The target is Mobilization protein, from Bacteroidia.

Target sequence: MNKTKNIILRCSVGEKKIIQQLAKKSGLTLSEYCRRQAIHGEVKAIPALSQHEIEYFRMLKTYSTHFNRISSLVRKKDPALVEDIRQLVSELTRLQQRIV

Starting minibinder sequence: SEEEEADKAEAKRDEEEVARLRGEFEAAYNKALERAGGSEEEAPNFSEDDAVEVAKGLLRFLQAQKEALRGRLRRMLAQ

The predicted pose of the binder on its target:
């Protein structure tokens, strides 16, 4: 097998230690392990939004269209509810960023 | 595997609860919109009581969505 080209990777110390341990566990040299994983391995994409998550964001866009009216009315009657919703949307945004 | 089937069952339960609460929110919003006499593109005159009911439905739906996303993230990181 004629291997005539190089691929150079930069990684952290911790990443290199993990890759070395995986290669050793597999009975492969570091180079052979990396080559096999690059050719045959799977890079897991960040999962697409579920249908319910897509509909949730669509509904938030619709709600945002009238947000000032609804928010103002709710704030008059139950200002804590408005704040709870705002905090929850912020939390959802952060969670979504970790997934997508 | 047993863990994989348990993960699928958990995800299904989360999706079903989210779908149920989404439906309740949508029903509250559509009722409020009908009573206000407007459309999505027009300026609805929501009552305060209807606005509160819509917001309560939204809160419950978002809470369920948060738990579903937390479960999804946990399952992804455990892979």
């Amino acid at each position: 097998m004629n291997k005539t080209k190089n691929i150079i990777l930069r990684c952290s110390v911790g990443e290199k230690k993990i890759i070395q341990q995986l290669a050793k566990k597999s009975g492969l040299t570091l180079s052979e392990y990396c080559r096999r994983q690059a050719i045959h391995g799977e890079v897991k994409a960040i999962p697409a939004l579920s249908q319910h998550e897509i509909e949730y964001f669509r509904m938030l866009k619709t709600y945002s269209t009238h947000f000032n009216r609804i928010s103002s009315l709710v704030r008059k009657k139950d200002p804590a509810l408005v704040e709870d919703i705002r905090q929850l949307v912020s939390e959802l945004t952060r969670l979504q960023q970790r997934i997508v | 595997s047993e863990e994989e089937e348990a993960d699928k069952a958990e995800a299904k339960r989360d999706e079903e609860e989210v779908a149920r609460l989404r439906g309740e929110f949508e029903a509250a919003y559509n009722k409020a919109l009908e009573r206000a006499g407007g459309s999505e593109e027009e300026a609805p005159n929501f009552s305060e009581d209807d606005a509160v009911e819509v917001a309560k439905g939204l809160l419950r739906f978002l809470q369920a969505q948060k738990e579903a996303l937390r479960g999804r993230l946990r399952r992804m990181l455990a892979q």

Every structure and outcome here is a computed prediction, and none is a measurement.

The first binder mutant, R22Y, comes out level with the starting design in the prediction. Arginine at this position in helix 1 rests against target M59, while tyrosine also reaches target Y56 and Y63, and binder E15 picks up a hydrogen bond to target H52. The wider aromatic contact brings no predicted advantage, so the starting sequence remains the working design, on which the next mutant is built.

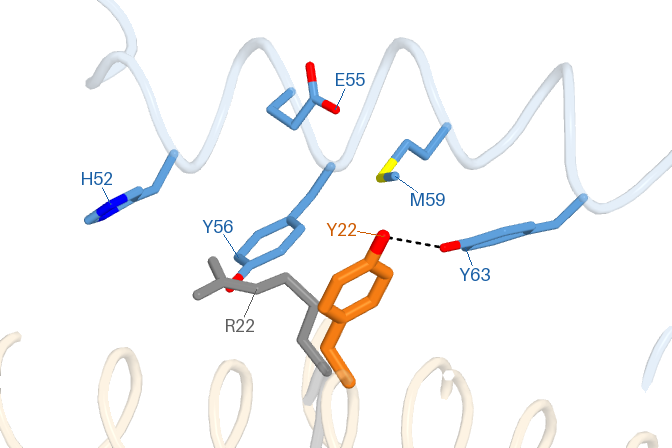
R22Y near target H52, E55, Y56, M59 and Y63, with the old side chain in gray, the new one in orange and target residues in blue. These views use one predicted model apiece and draw its polar contacts as dashes; some don't hold up in repeat predictions, and the text doesn't count them.

E42S, in helix 2, also draws level in the prediction. The glutamate only grazes target H66, and the serine only grazes target R69. A side chain this peripheral probably has little to lose or gain, and E42 stays.

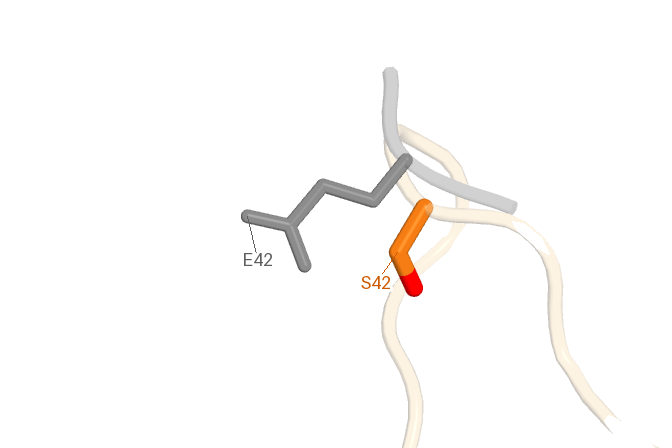
E42S, with no target residue near enough to be drawn.

With L59F, in helix 3, the prediction is essentially unchanged. Leucine already lies against target L81, D84 and I85, and phenylalanine keeps those neighbors while extending to target L88. This largely nonpolar patch seems to accept either hydrophobic side chain. The working design keeps leucine.

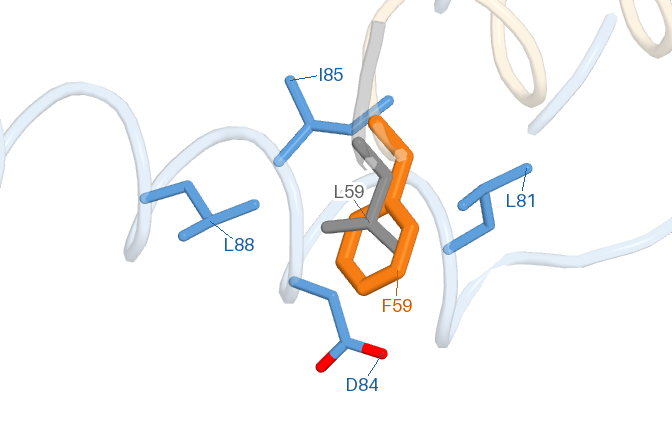
L59F beside target L81, D84, I85 and L88.

The helix 3 double mutant Q65N/R72W comes out even with the working design. The shorter asparagine still touches target Y56 but no longer reaches L92. Binder R72 forms a salt bridge with target E53, hydrogen bonds to the backbone of target P47 and A48, and touches I99. Tryptophan gives up those polar bonds and lies against P47, E53 and I99. Some packing elsewhere along helix 3 also disappears. The changes may offset one another, and neither mutation is kept.

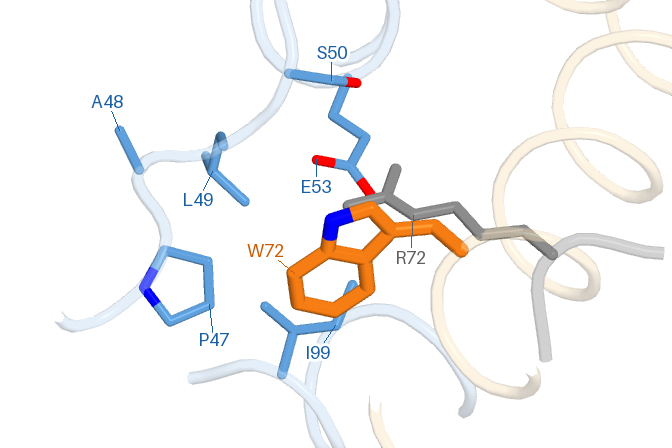
R72W with target P47, A48, L49, S50, E53 and I99.

R72H on its own finishes neither ahead nor behind in the prediction. Histidine retains the contact with target I99 but loses the salt bridge and the backbone hydrogen bonds. Those bonds therefore seem dispensable here, perhaps because water can satisfy the same polar groups. R72 stays in place.

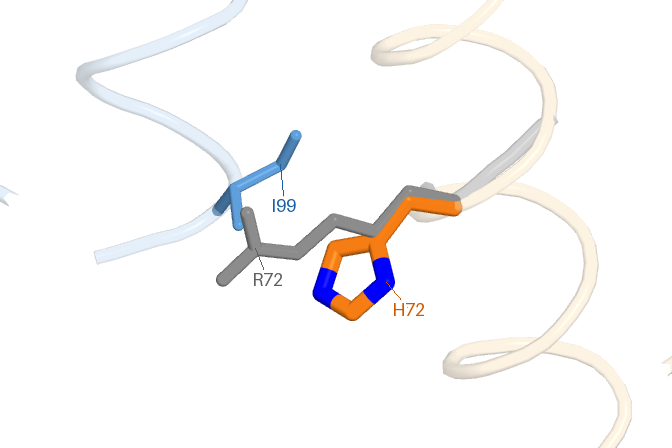
R72H and target I99, with the old binder superimposed on the new pose.

Q79D, at the binder's C-terminus, leaves the prediction about where it was. Neither glutamine nor aspartate makes a lasting contact with the target, so the added negative charge has no evident partner. Binder R72 loses its hydrogen bond to the backbone of target A48, again at no apparent cost. The mutation is set aside.

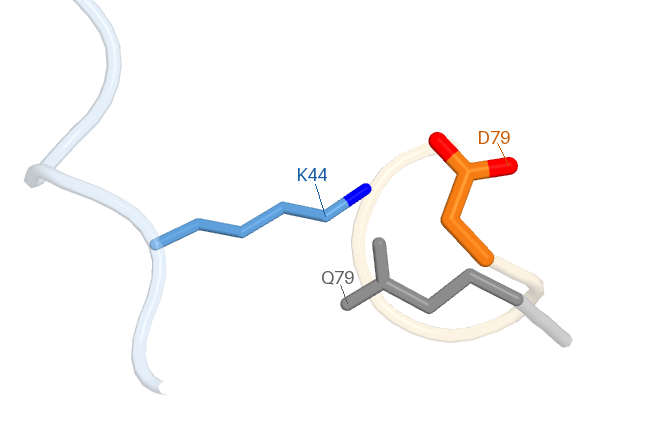
Q79D shown with target K44.

A11I, in helix 1, comes out ahead in the prediction and becomes part of the working design. Neither alanine nor isoleucine consistently touches the target, so direct contacts do not explain the gain. Farther away, binder R22 gains a hydrogen bond to target Y63, while binder E40 forms a salt bridge with target R69 and binder A43 settles against the same arginine. Binder E48 loses its contacts with target L73 and K76. The mutation may act indirectly, by shifting how the binder sits.

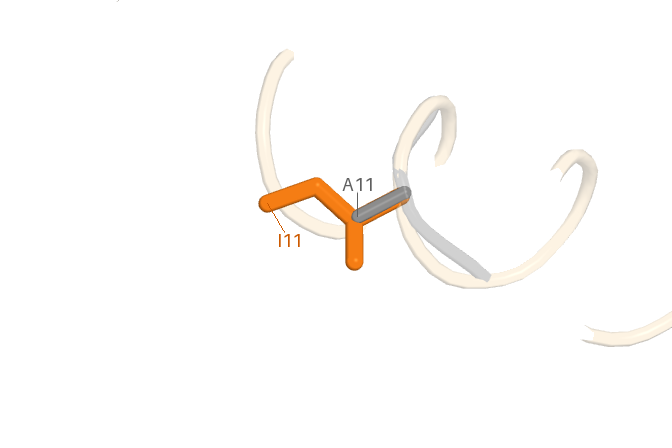
A11I with the old binder superimposed on the new pose and no target residue close enough to draw.

Q79R comes out level with this new working design. Where glutamine has no stable partner, arginine reaches target K44. That contact joins positively charged side chains at a probably mobile chain end, which may be why it adds nothing to predicted binding. Q79 is retained.

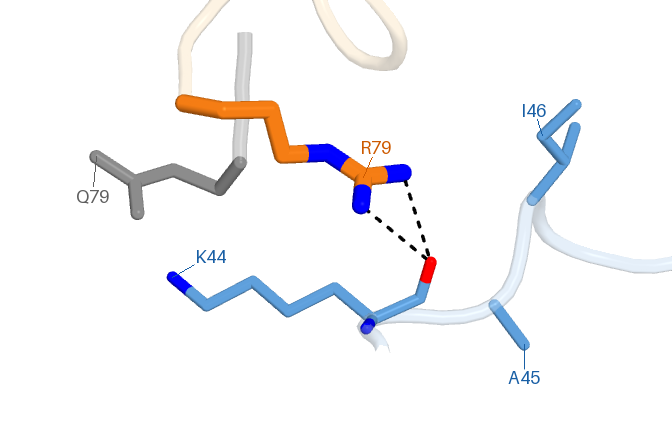
Q79R near target K44, A45 and I46, with the old binder overlaid on the new pose.

For R22D/F46W, the prediction is a tie. In the working design, R22 forms a salt bridge with target E55 and a hydrogen bond to target Y63. Aspartate loses the bridge but still bonds to Y63 and sits against both Y56 and Y63. In the binder loop before helix 3, tryptophan meets target I70 just as phenylalanine does. Binder V18 also reaches target Y56, and binder E48 regains its salt bridge with target K76. Neither mutation is carried forward.

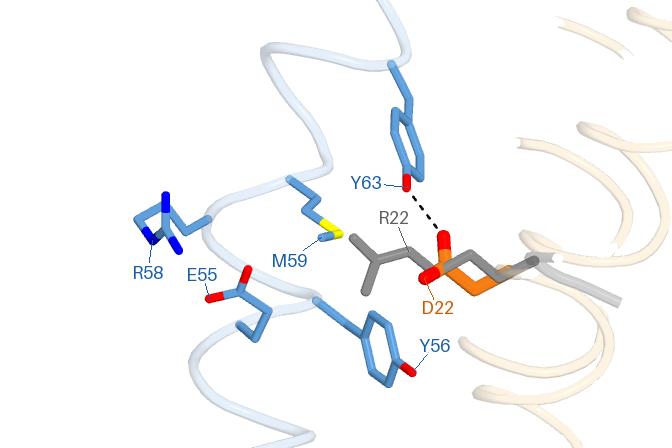
R22D among target E55, Y56, R58, M59 and Y63.

L62E/R72Y comes out behind in the prediction and is discarded. Binder L62, in the middle of helix 3, nestles against target L88 and L92, and glutamate puts a charge against those same leucines. Tyrosine at 72 exchanges arginine's polar bonds for packing against target P47, A48, L49 and I99, while binder R22 loses its bonds to target E55 and Y63. Since earlier replacements of R72 are tolerated, the cost of stripping water from E62 is the likelier cause, although this pair cannot establish that.

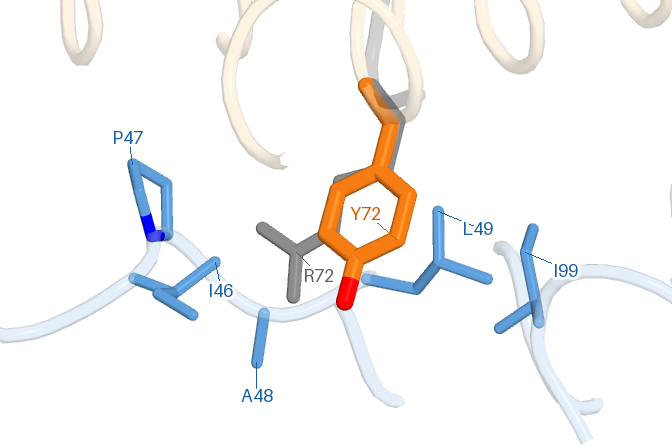
R72Y with target I46, P47, A48, L49 and I99, the old binder overlaid on the new pose.

The prediction puts F46V/A55R far behind the working design, which stays as it is. No reliable bound arrangement emerges for this mutant, so only the old contacts can guide us. Binder F46 covers target I70, and binder A55, in helix 3, fits against target V74 and L81. A long, charged arginine plausibly cannot fit into that nonpolar space, and valine may be too short to cover I70. Either mutation, or both, could be responsible.

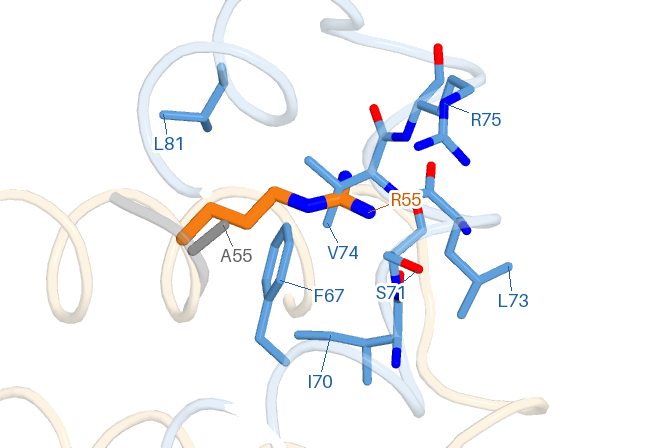
A55R placed on the earlier design's pose, among target F67, I70, L73, V74 and L81.

V18I/F46M moves ahead in the prediction, and both mutations join the working design. In helix 1, valine makes no sustained target contact, whereas isoleucine, one carbon larger, reaches target Y56. In the loop, methionine preserves the contact with target I70 using a more flexible hydrophobic side chain. Binder R22 loses its hydrogen bond to target Y63. The new Y56 contact is an appealing explanation, but a better fit at I70 could matter too.

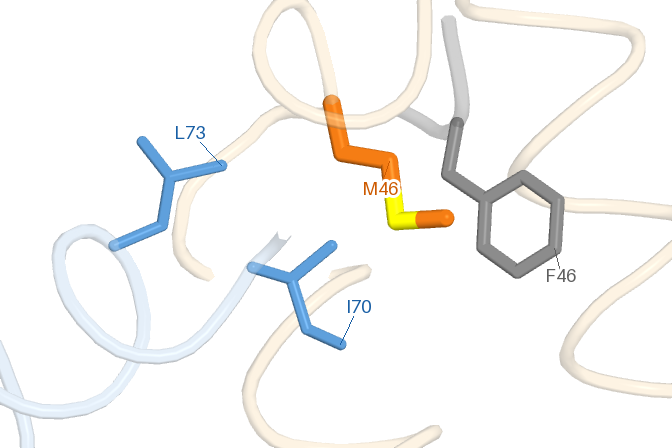
F46M next to target I70 and L73.

I18V/A55L falls behind in the prediction and is not kept. Returning to valine removes the contact with target Y56. Binder A55 by now touches target F67, V74 and L81, and leucine adds target I70 and I85. Helix 1 contacts also rearrange, bringing binder E15 near the like-charged target E53. From this mutant alone, the loss cannot be assigned to either position.

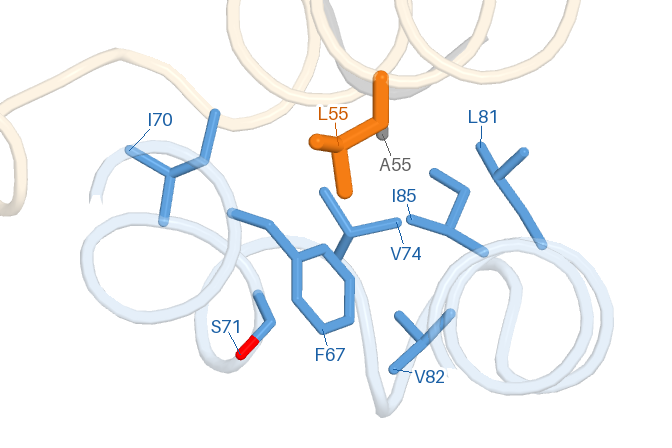
A55L, from I18V/A55L, with target F67, I70, V74, L81 and I85.

A55L alone, with I18 in place, also comes out behind in the prediction. Leucine again touches more of the target than alanine does, and binder F25, Y29 and K56 gain contacts too. However, binder E48, A51 and L58 lose their packing against target K76, I70 and F67, respectively. The larger side chain probably wedges this stretch of helix 3 away from its close fit, so even a hydrophobic residue can be too big for a hydrophobic site. A55 stays.

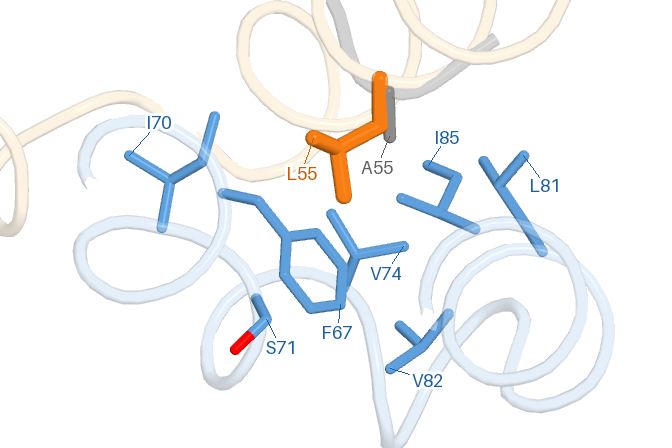
The single mutation A55L with target F67, I70, V74, L81 and I85.

L69W/L77Y, toward the end of helix 3, comes out on a par with the working design. Tryptophan keeps leucine's contacts with target L95 and I99 and also spreads over target L49, E53 and F57. At binder position 77, leucine touches target Q21, while tyrosine merely brushes target R98. Binder Q63 and K66 lose packing against target L88 and L92. There appears to be room for a large ring at 69, but the pair offers no predicted gain and is dropped.

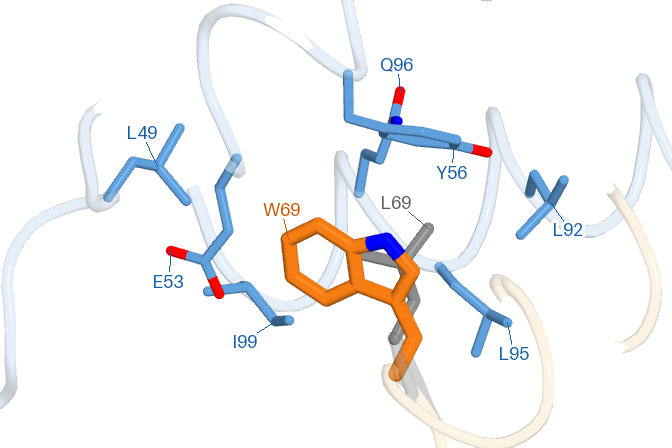
L69W among target L49, E53, Y56, L92, L95 and I99.

D49N/L73D holds level in the prediction. Near the start of helix 3, asparagine replaces the salt bridge to target K77 with a hydrogen bond. Near the other end, aspartate gives up leucine's packing against target R98 and I99 and keeps only a glancing contact with R98. These outer positions seem forgiving, possibly because polar groups there can stay in water. The working design is unchanged.

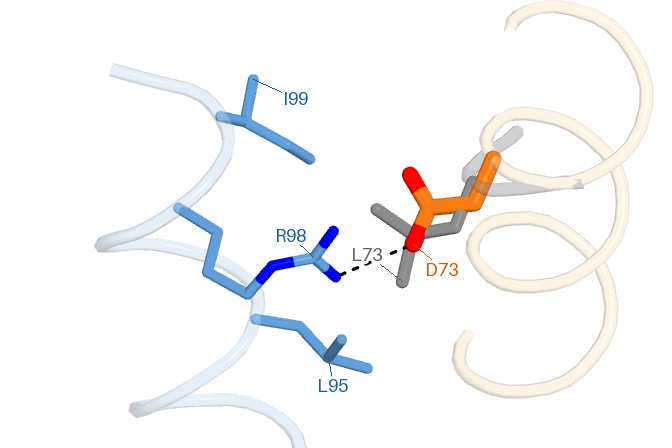
L73D beside target L95, R98 and I99.

Q65I comes out ahead in the prediction and is adopted. Glutamine lies against target Y56 and L92 and hydrogen bonds to the backbone of Y56. Isoleucine loses that bond but keeps both neighbors. Elsewhere, binder R22 recovers its hydrogen bond to target Y63, and binder M76 reaches target P47. A site between an aromatic ring and a leucine probably suits a nonpolar side chain better than an amide, which also fits the lack of gain from the earlier mutant containing Q65N.

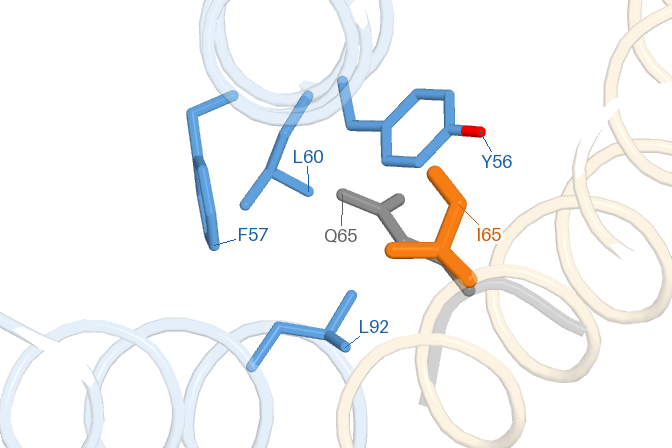
Q65I with target Y56, F57, L60 and L92.

The best design overall is A11I/V18I/F46M/Q65I. It comes out far ahead of the start in the prediction, with a confidently modelled interface.

Final minibinder sequence: SEEEEADKAEIKRDEEEIARLRGEFEAAYNKALERAGGSEEEAPNMSEDDAVEVAKGLLRFLQAIKEALRGRLRRMLAQ

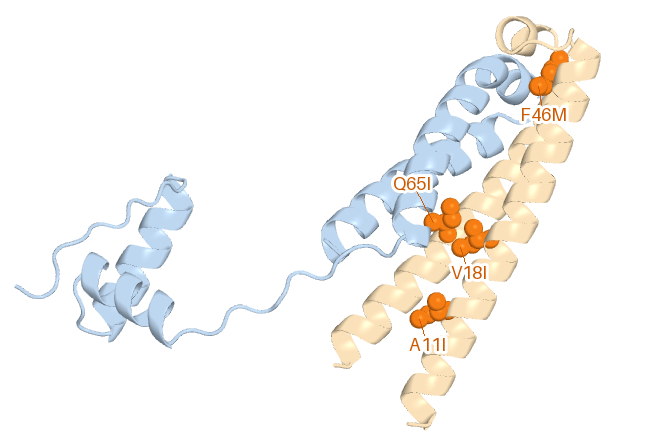
The whole final complex, with the target in pale blue, the binder in pale orange and side chains that differ from the start as orange spheres.

What the predictions favor against this target is a long, closely fitting hydrophobic face on binder helix 3. Binder A55 sits against target F67, V74 and L81, where a small side chain is preferred. Larger nonpolar residues follow: binder L58 and L59 around target I85, binder L62 against target L88 and L92, binder I65 against target Y56 and L92, and binder L69 against target L95 and I99. Alongside this face, the favored pair of binder I18 and M46 covers target Y56 and I70, and binder I11 helps for reasons its contacts leave unexplained.

Salt bridges border the core, joining binder R22, E40, D49, K66 and R72 to target E55, R69, K77, E91 and E53, respectively, although positions 22, 49 and 72 tolerate other side chains. The predictions argue against added bulk at binder position 55 and, less certainly because the evidence comes from double mutants, against charge at 55 or 62 and a short side chain at 46. Larger aromatics at 22, 59 or 69 widen the contact without a predicted benefit, so matching each site's size and polarity appears to matter more than touching more of the target.